Side-chain substitutions in a minibinder against a PhoB-like protein

The site on this bacterial target, a putative PhoB-like transcriptional regulator, poses a problem of mixed chemistry. Leucines, methionines, an isoleucine and a tryptophan lie among hydroxyl and carboxylate groups, so a partner has to cover nonpolar surface without stranding polar atoms away from water. The partner here is a helical minibinder of 84 residues. All structures and binding outcomes below come from computation, not experiment.

Target sequence: MAKKFITSDLISKIEKLTKQRMSEQPVVSLDQFRDAHKKMNPQHILVIEDDETQRLSLKRILEAEGYTTLLAADSAELTAILDEERDVHLILMDIGLPWINGFELAEMMKQHPDLRKLPLVFLSAQAEPEDFARAREVGAADYIKKPFDIEKLKQVVADLLSQPK

Starting binder: MTAEERRNRREYKRLQERGRQLHLRAFFQAGNNKALRKEADRIRRAFIREFKAERDPRRQRRLARRYDRRFDRLERKIARAIAA

Backbone model:
């Protein structure tokens, strides 16, 4: 197999992929290019929230930003998602879950080899200094008070997912 | 609503939560023991079904005690699996 032949095939494949992306994204700005890249390689956010209205609101907000959401309302949904061995890149968790204390759940998840390295963000109606201290003790990356500012939520998630591990 | 009915509502919520917590313990602490997870779900679902079908508060209370004992036995199985 000739070296020229392999190189020609690679160049042709690169040119085809480039043209396909350009035809699918007319008049590409930097923002439009980043949006197309996100759609090709979506980052997955695990959302643990029992309240249907809040869970669907988080889904809408995050998916509008190009993320894929994995939603768990209870323990069975949570472990079903984790059984699927899907990539998870950030965990967004309500502390006030009716079926477990969110800090306790975070401690359990830190025992899991695939989850303990992931950024974890708490959502809470409470924002006392001891709640922030407890969040730091379990290794949370951030703590957001409810009702949350939508733009702040988007910024916290984007910042954590853009940081090198 | 009577005091007994209020207690039974609290017990209904508590036992559902207990089932969910034992499921999580089987997953995170007992090496994702699927048999124990499924047992927790089975007990919780059976409790929900029987509790909703029962209208007599005294029988509801006895039902809650019976399912609490079933969860006690499951919890011991999970504890043994964690220790192994």
């Amino acid at each position: 197999m000739a070296k020229k032949f392999i190189t020609s095939d690679l160049i042709s494949k690169i040119e085809k992929l480039t043209k396909q992306r350009m035809s699918e994204q007319p008049v590409v700005s930097l923002d439009q290019f980043r949006d197309a890249h996100k759609k090709m390689n979506p980052q997955h956010i695990l959302v643990i929230e029992d309240d249907e209205t809040q869970r669907l609101s988080l889904k809408r907000i995050l998916e509008a930003e190009g993320y894929t959401t994995l939603l768990a309302a209870d323990s069975a949904e949570l472990t079903a998602i984790l059984d699927e061995e899907r990539d998870v890149h950030l965990i967004l968790m309500d502390i006030g879950l009716p079926w477990i204390n969110g800090f306790e759940l975070a401690e359990m998840m830190k025992q899991h080899p695939d989850l303990r390295k992931l950024p974890l963000v708490f959502l809470s109606a409470q924002a006392e200094p001891e709640d922030f201290a407890r969040a730091r003790e379990v290794g949370a990356a951030d703590y957001i008070k409810k009702p949350f500012d939508i733009e702040k939520l988007k910024q916290v998630v984007a910042d954590l997912l853009s940081q090198p591990k | 609503m009577t005091a007994e009915e209020r207690r039974n509502r609290r017990e209904y919520k508590r036992l559902q939560e207990r089932g969910r917590q034992l499921h999580l313990r089987a997953f995170f602490q007992a090496g994702n023991n699927k048999a124990l997870r499924k047992e927790a779900d089975r007990i919780r679902r059976a409790f929900i079904r029987e509790f909703k079908a029962e209208r007599d508060p005294r029988r509801q209370r006895r039902l809650a005690r019976r399912y609490d004992r079933r969860f006690d036995r499951l919890e011991r199985k999970i504890a043994r699996a964690i220790a192994a």

Each variant is made from the best design so far, the parent, and compared with it. Among the residues discussed, those numbered below 50 belong to the binder and those above 70 to the target.

1. F27R, in binder helix 1, has a strongly negative predicted effect. The parent's phenylalanine lies against target T79 and L82, whereas the arginine variant cannot be placed reliably on the target. A flexible, charged chain is probably a poor replacement for a ring on this partly nonpolar patch.

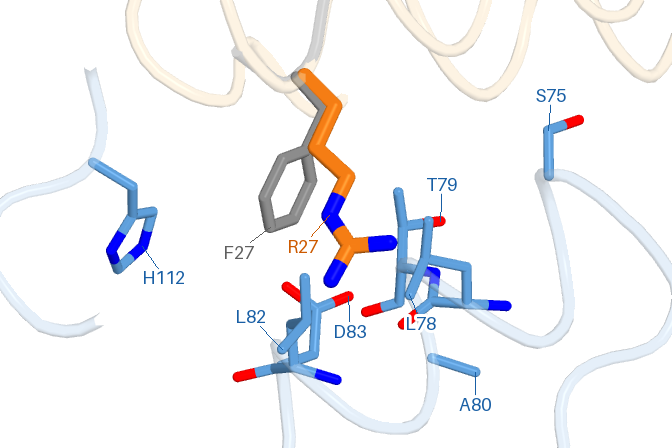
F27R, with the variant laid onto the parent's pose, showing the old side chain in gray, the new one in orange and target residues including T79, L82 and D83 in blue. In every panel, a dashed line is a polar contact in that particular model; only those that persist from model to model count as bonds in the text.

2. For L24E, also in helix 1, the predicted effect is strongly negative. The leucine nestles among target S75, W99 and I100, and with glutamate no dependable binding mode emerges. The likely cost is stripping water from a carboxylate in largely hydrophobic surroundings.

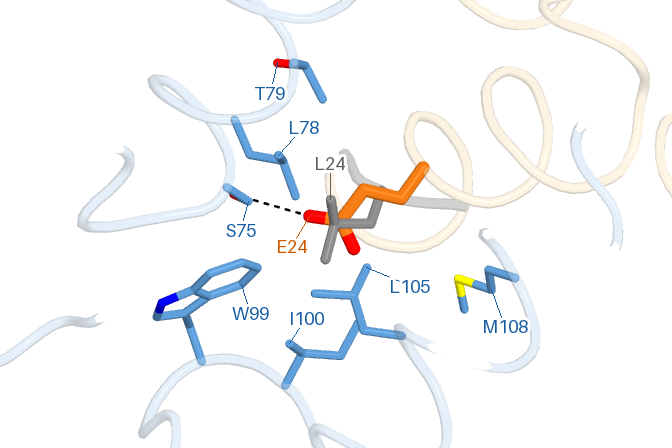
L24E among target S75, L78, W99, I100 and L105.

3. E17L in helix 1 is predicted to be neutral, and the parent stays. Glutamate touches target P98 and W99, while leucine keeps only W99. A few other contacts lapse, including that of binder R20 with W99, so neither these nor the charge at 17 appear essential.

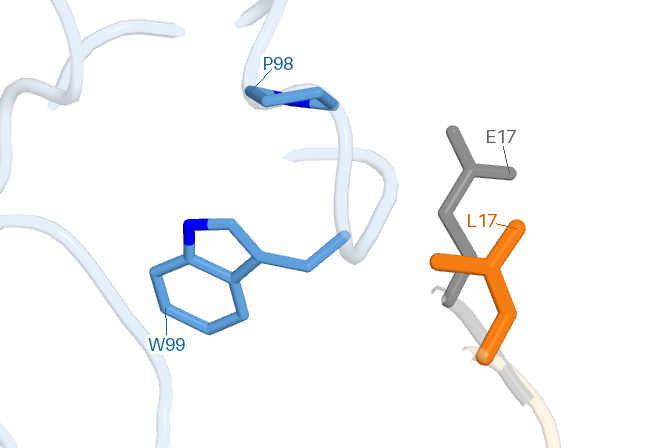
E17L beside target P98 and W99.

4. With L24M, the predicted effect is negative. Leucine's fit against target S75, W99 and I100 gives way to an uncertain placement of the binder. Since methionine is also nonpolar, the position seems to depend on leucine's compact, branched shape as well as its hydrophobicity.

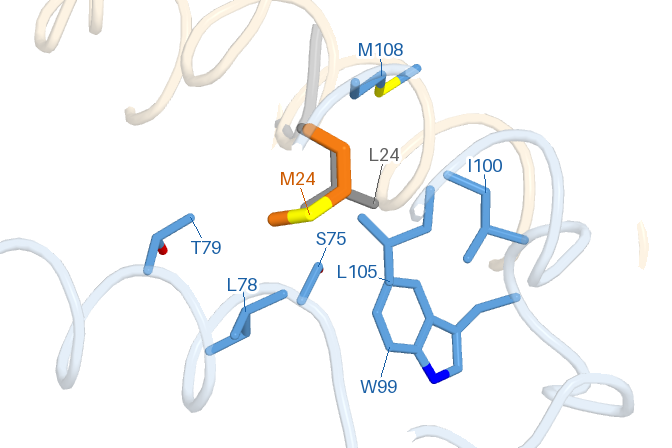
L24M with target S75, W99, I100 and M108.

5. Q29Y, late in helix 1, has a positive predicted effect and enters the parent. Glutamine only grazes target M108 and Q111, but tyrosine rests against both, and binder L24 now reaches M108 too. The broad ring plausibly extends the buried surface, and methionine is generally a good partner for aromatic side chains.

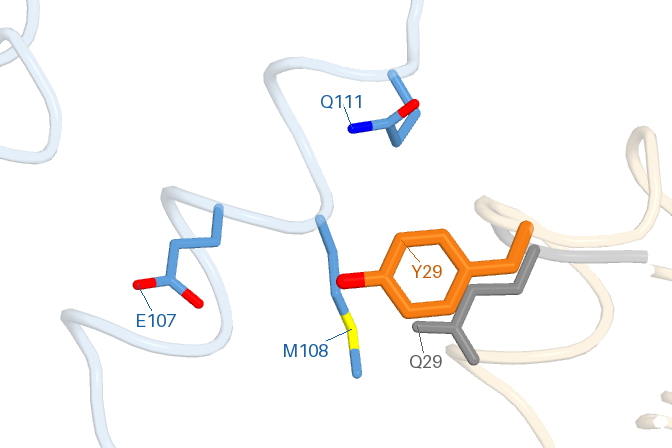
Q29Y next to target E107, M108 and Q111.

6. The predicted effect of F28L, in helix 1, is strongly negative. Phenylalanine spans target L82, M108, M109 and H112, and the leucine variant finds no convincing docked arrangement. A smaller side chain presumably cannot bridge this pocket between the target's helices.

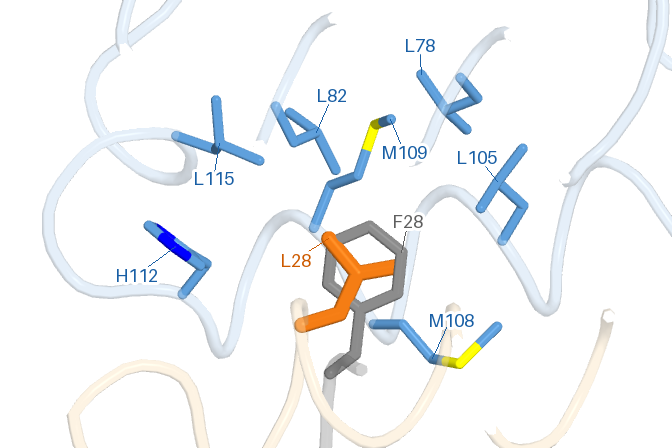
F28L among target L82, L105, M108, M109 and H112.

7. Y29W gives a negative predicted effect. Tryptophan keeps the contact with target M108 but loses the one with Q111, although binder F28 gains target L105. The bulkier ring may fit less well across the two residues that tyrosine covers.

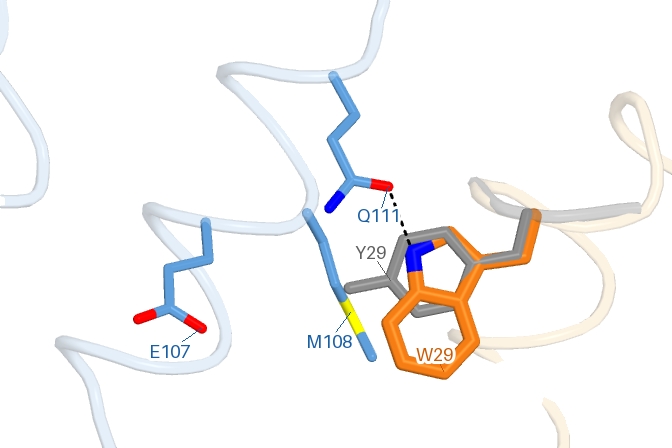
Y29W beside target E107, M108 and Q111.

8. In helix 2, R37K has a negative predicted effect. Lysine preserves the salt bridge to target D83 but not arginine's hydrogen bond to T79. The hydrogen bonds from binder H23 to T79 and from binder N32 to D83 also disappear, so the penalty may reflect a disturbed polar network, which keeping the charge does not prevent.

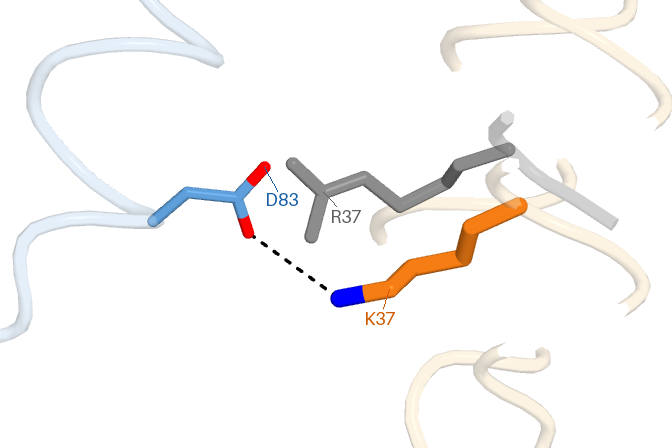
R37K and target D83, with the parent binder laid onto the variant's pose.

9. R20G and R25L come together in helix 1, and their predicted effect is strongly positive, so both are carried forward. Leucine at 25 settles onto target M108, which arginine only brushed, while glycine at 20 gives up most of the contact with W99. Binder Q16 now meets target P98 and Q21 hydrogen-bonds to E104, though H23 loses hold of T79. Better nonpolar cover of M108 and less crowding near W99 are both plausible causes, but the two substitutions cannot be judged separately.

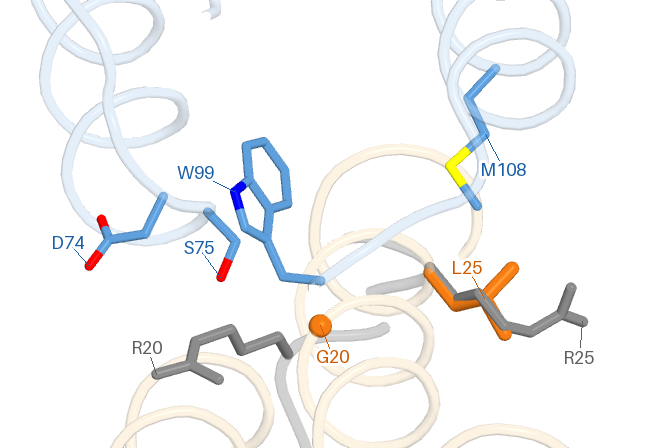
R20G and R25L with target D74, S75, W99 and M108.

10. Pairing F27H with R37Q leaves predicted binding about unchanged, and neither is kept. Histidine retains the ring contacts with target T79 and L82 and adds a hydrogen bond to D83. Glutamine loses arginine's bonds to T79 and D83 and makes no lasting contact of its own. Both changes may be harmless, or a gain may cancel a loss.

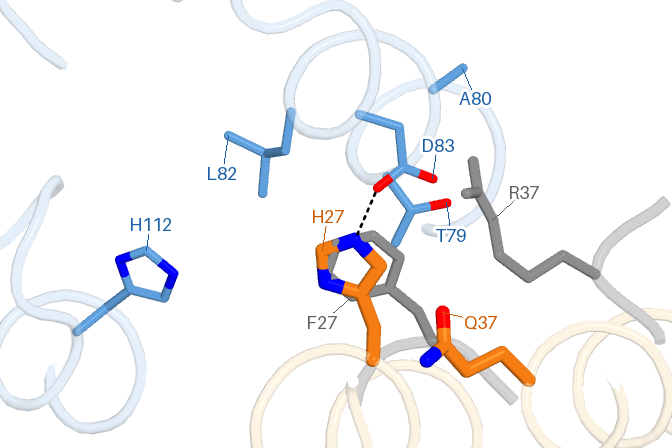
F27H and R37Q near target T79, L82 and D83.

11. For L24Y with R44H, in helices 1 and 2 respectively, the predicted effect is strongly negative. Tyrosine reaches target L78 and L105 and hydrogen-bonds to T79 and the S75 backbone, but abandons leucine's contacts with W99 and M108. At 44, a salt bridge to target D74 becomes a hydrogen bond to S75. An oversized ring at 24 would fit that position's intolerance of other side chains, though the lost salt bridge could also be responsible.

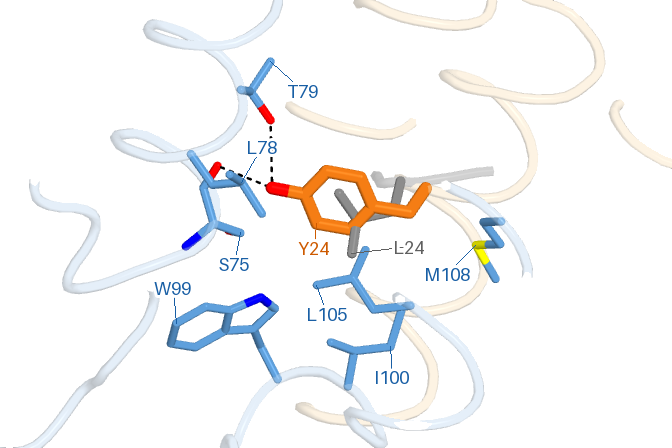
L24Y among target S75, L78, T79, W99, I100, L105 and M108.

12. R37E reverses a charge in helix 2, with a positive predicted effect, and this variant becomes the parent. The salt bridge to target D83 is replaced by two acids close together, which should ordinarily be unfavorable. Elsewhere, binder H23 regains target T79, Y29 hydrogen-bonds to Q111, and binder E17 no longer sits close to the like-charged E104. These shifts may compensate, but the contacts at 37 do not explain the gain.

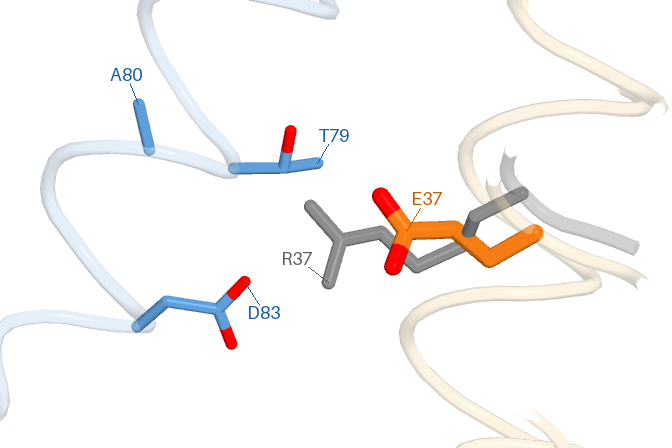
R37E beside target T79, A80 and D83.

13. The predicted effect of F27Y with R45K is positive, and both pass into the parent. Tyrosine keeps phenylalanine's packing against target T79, L82 and D83 and adds a hydrogen bond to D83. Position 45, in helix 2, only skims target A76 with either side chain. The new hydroxyl is the more obvious explanation, but this variant does not isolate it.

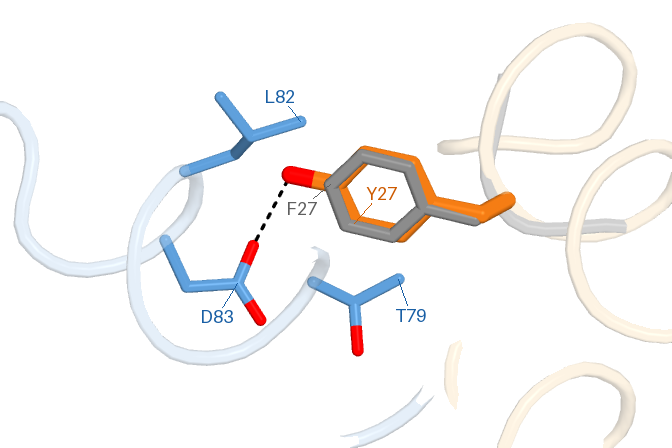
F27Y with target T79, L82 and D83.

14. Q21R, in helix 1, has an essentially neutral predicted effect and is not retained. Glutamine already touches and hydrogen-bonds to target E104. Arginine forms a salt bridge there instead, with a main-chain hydrogen bond to W99. The cost of ordering and desolvating the longer side chain may offset these bonds.

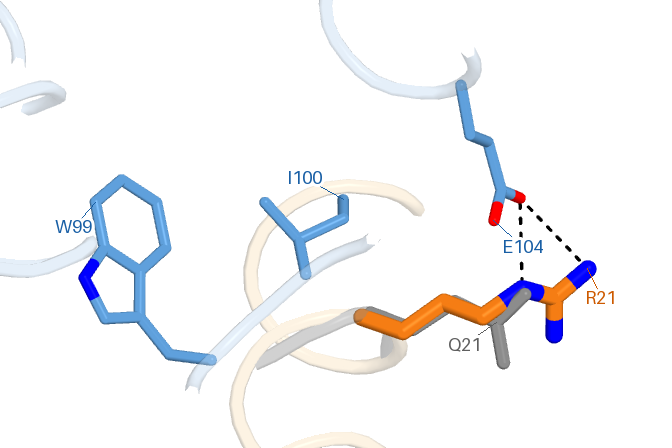
Q21R near target W99, I100 and E104.

15. Y29K carries a negative predicted effect. Lysine hydrogen-bonds to target Q111 but loses tyrosine's packing against M108, while binder F28 trades target L105 for M109. An exposed polar bond seems to be worth less here than a ring laid over the methionine.

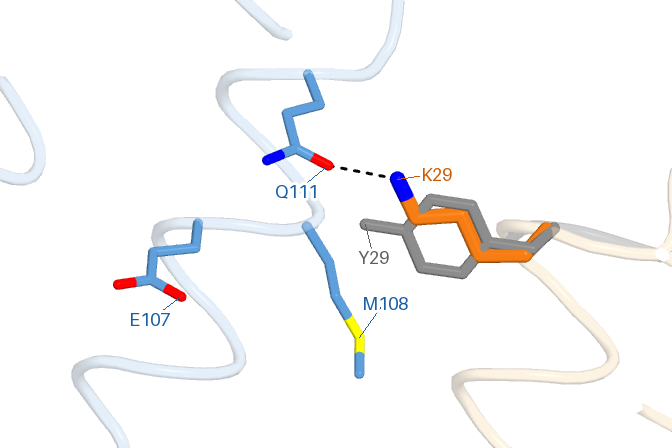
Y29K next to target E107, M108 and Q111.

16. When G19L and Q21R are combined in helix 1, the predicted effect is negative. Arginine again pairs with target E104 and bonds through its backbone to W99, now touching I100 as well. Because Q21R alone is neutral in this parent, suspicion falls on G19L or the combination. Neither glycine nor leucine at 19 holds a contact with the target, so the interface offers no clear reason.

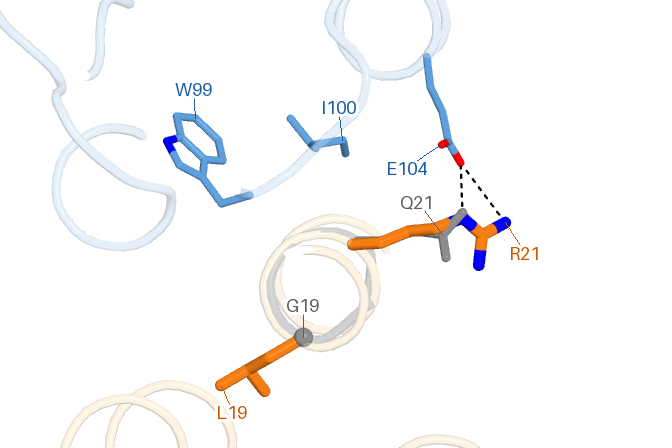
G19L and Q21R with target W99, I100 and E104.

17. F28L together with Y29F produces a strongly negative predicted effect. In the parent, F28 contacts target L82, L105, M108, H112 and L115, of which leucine keeps only H112. Phenylalanine at 29 touches M108, Q111 and H112, more than tyrosine does, but binder L24 loses I100 and M108. The underfilled pocket at 28 is the likely cause, given how F28L fares alone in an earlier parent.

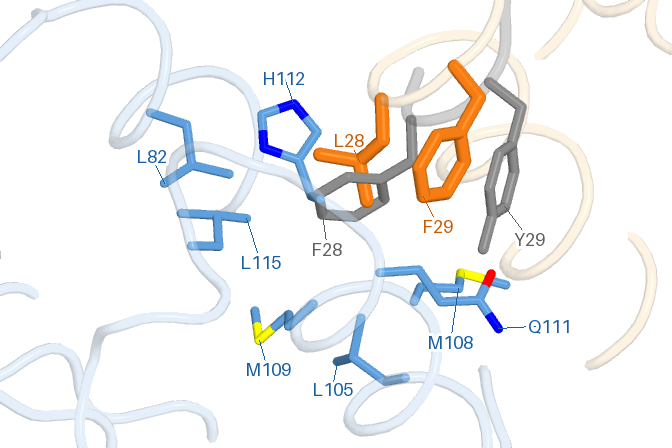
F28L and Y29F among target L82, L105, M108, Q111, H112 and L115.

18. For D41T, in helix 2, the predicted effect is strongly negative. Both side chains make only glancing contact with target A76, while binder F28 loses target L82 and gains M109. These small changes do not account for so large a drop. Threonine's branching may disturb the helix, but that is conjecture.

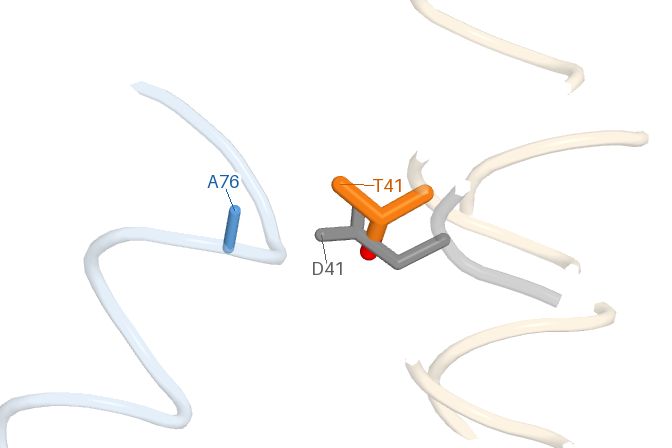
D41T beside target A76.

The best design is variant 13, which carries R20G, R25L, F27Y, Q29Y, R37E and R45K. Its predicted binding ranks far above that of the starting binder, and its interface is modelled with confidence.

Final binder: MTAEERRNRREYKRLQERGGQLHLLAYFYAGNNKALEKEADRIRKAFIREFKAERDPRRQRRLARRYDRRFDRLERKIARAIAA

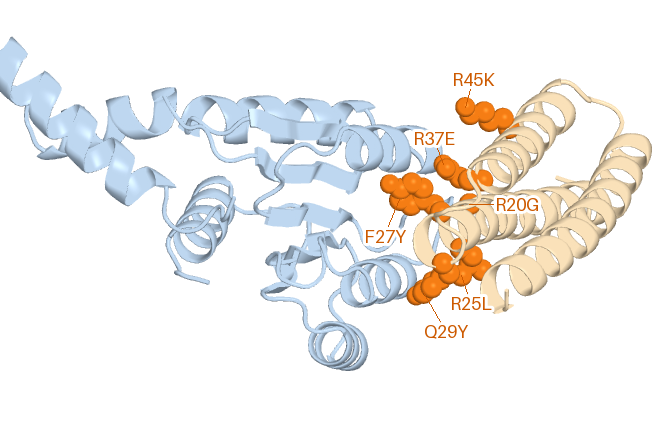
The whole final complex, with the target in pale blue, the binder in pale orange and the side chains that differ from the start as orange spheres.

The predictions favor a binder helix that presents a closely fitted nonpolar face to this target. Its center is a leucine at 24, against target S75, W99, I100 and M108, and a phenylalanine at 28, in the pocket lined by L82, L105, M108, H112 and L115. Tyrosine at 29 adds cover over M108 and does better than glutamine, tryptophan or lysine. Leucine at 25, favored in combination with glycine at 20, covers the same methionine. Position 27 appears to need a ring over target T79 and L82, and in the best design this is a tyrosine that also hydrogen-bonds to D83.

Around that center, the favored design uses polar side chains: binder Q21 bonds to target E104, H23 and R44 to S75, and E37 to T79, while K34 pairs with D83. Simple charge matching is an unreliable guide here, since arginine brings no predicted gain at 21 and glutamate outranks it at 37. The predictions argue against replacing the leucine at 24, even with methionine, against shrinking 28, and against exchanging the rings at 27 or 29 for long basic side chains. They also favor keeping aspartate at 41 and, less certainly, glycine at 19, although these make little or no contact with the target.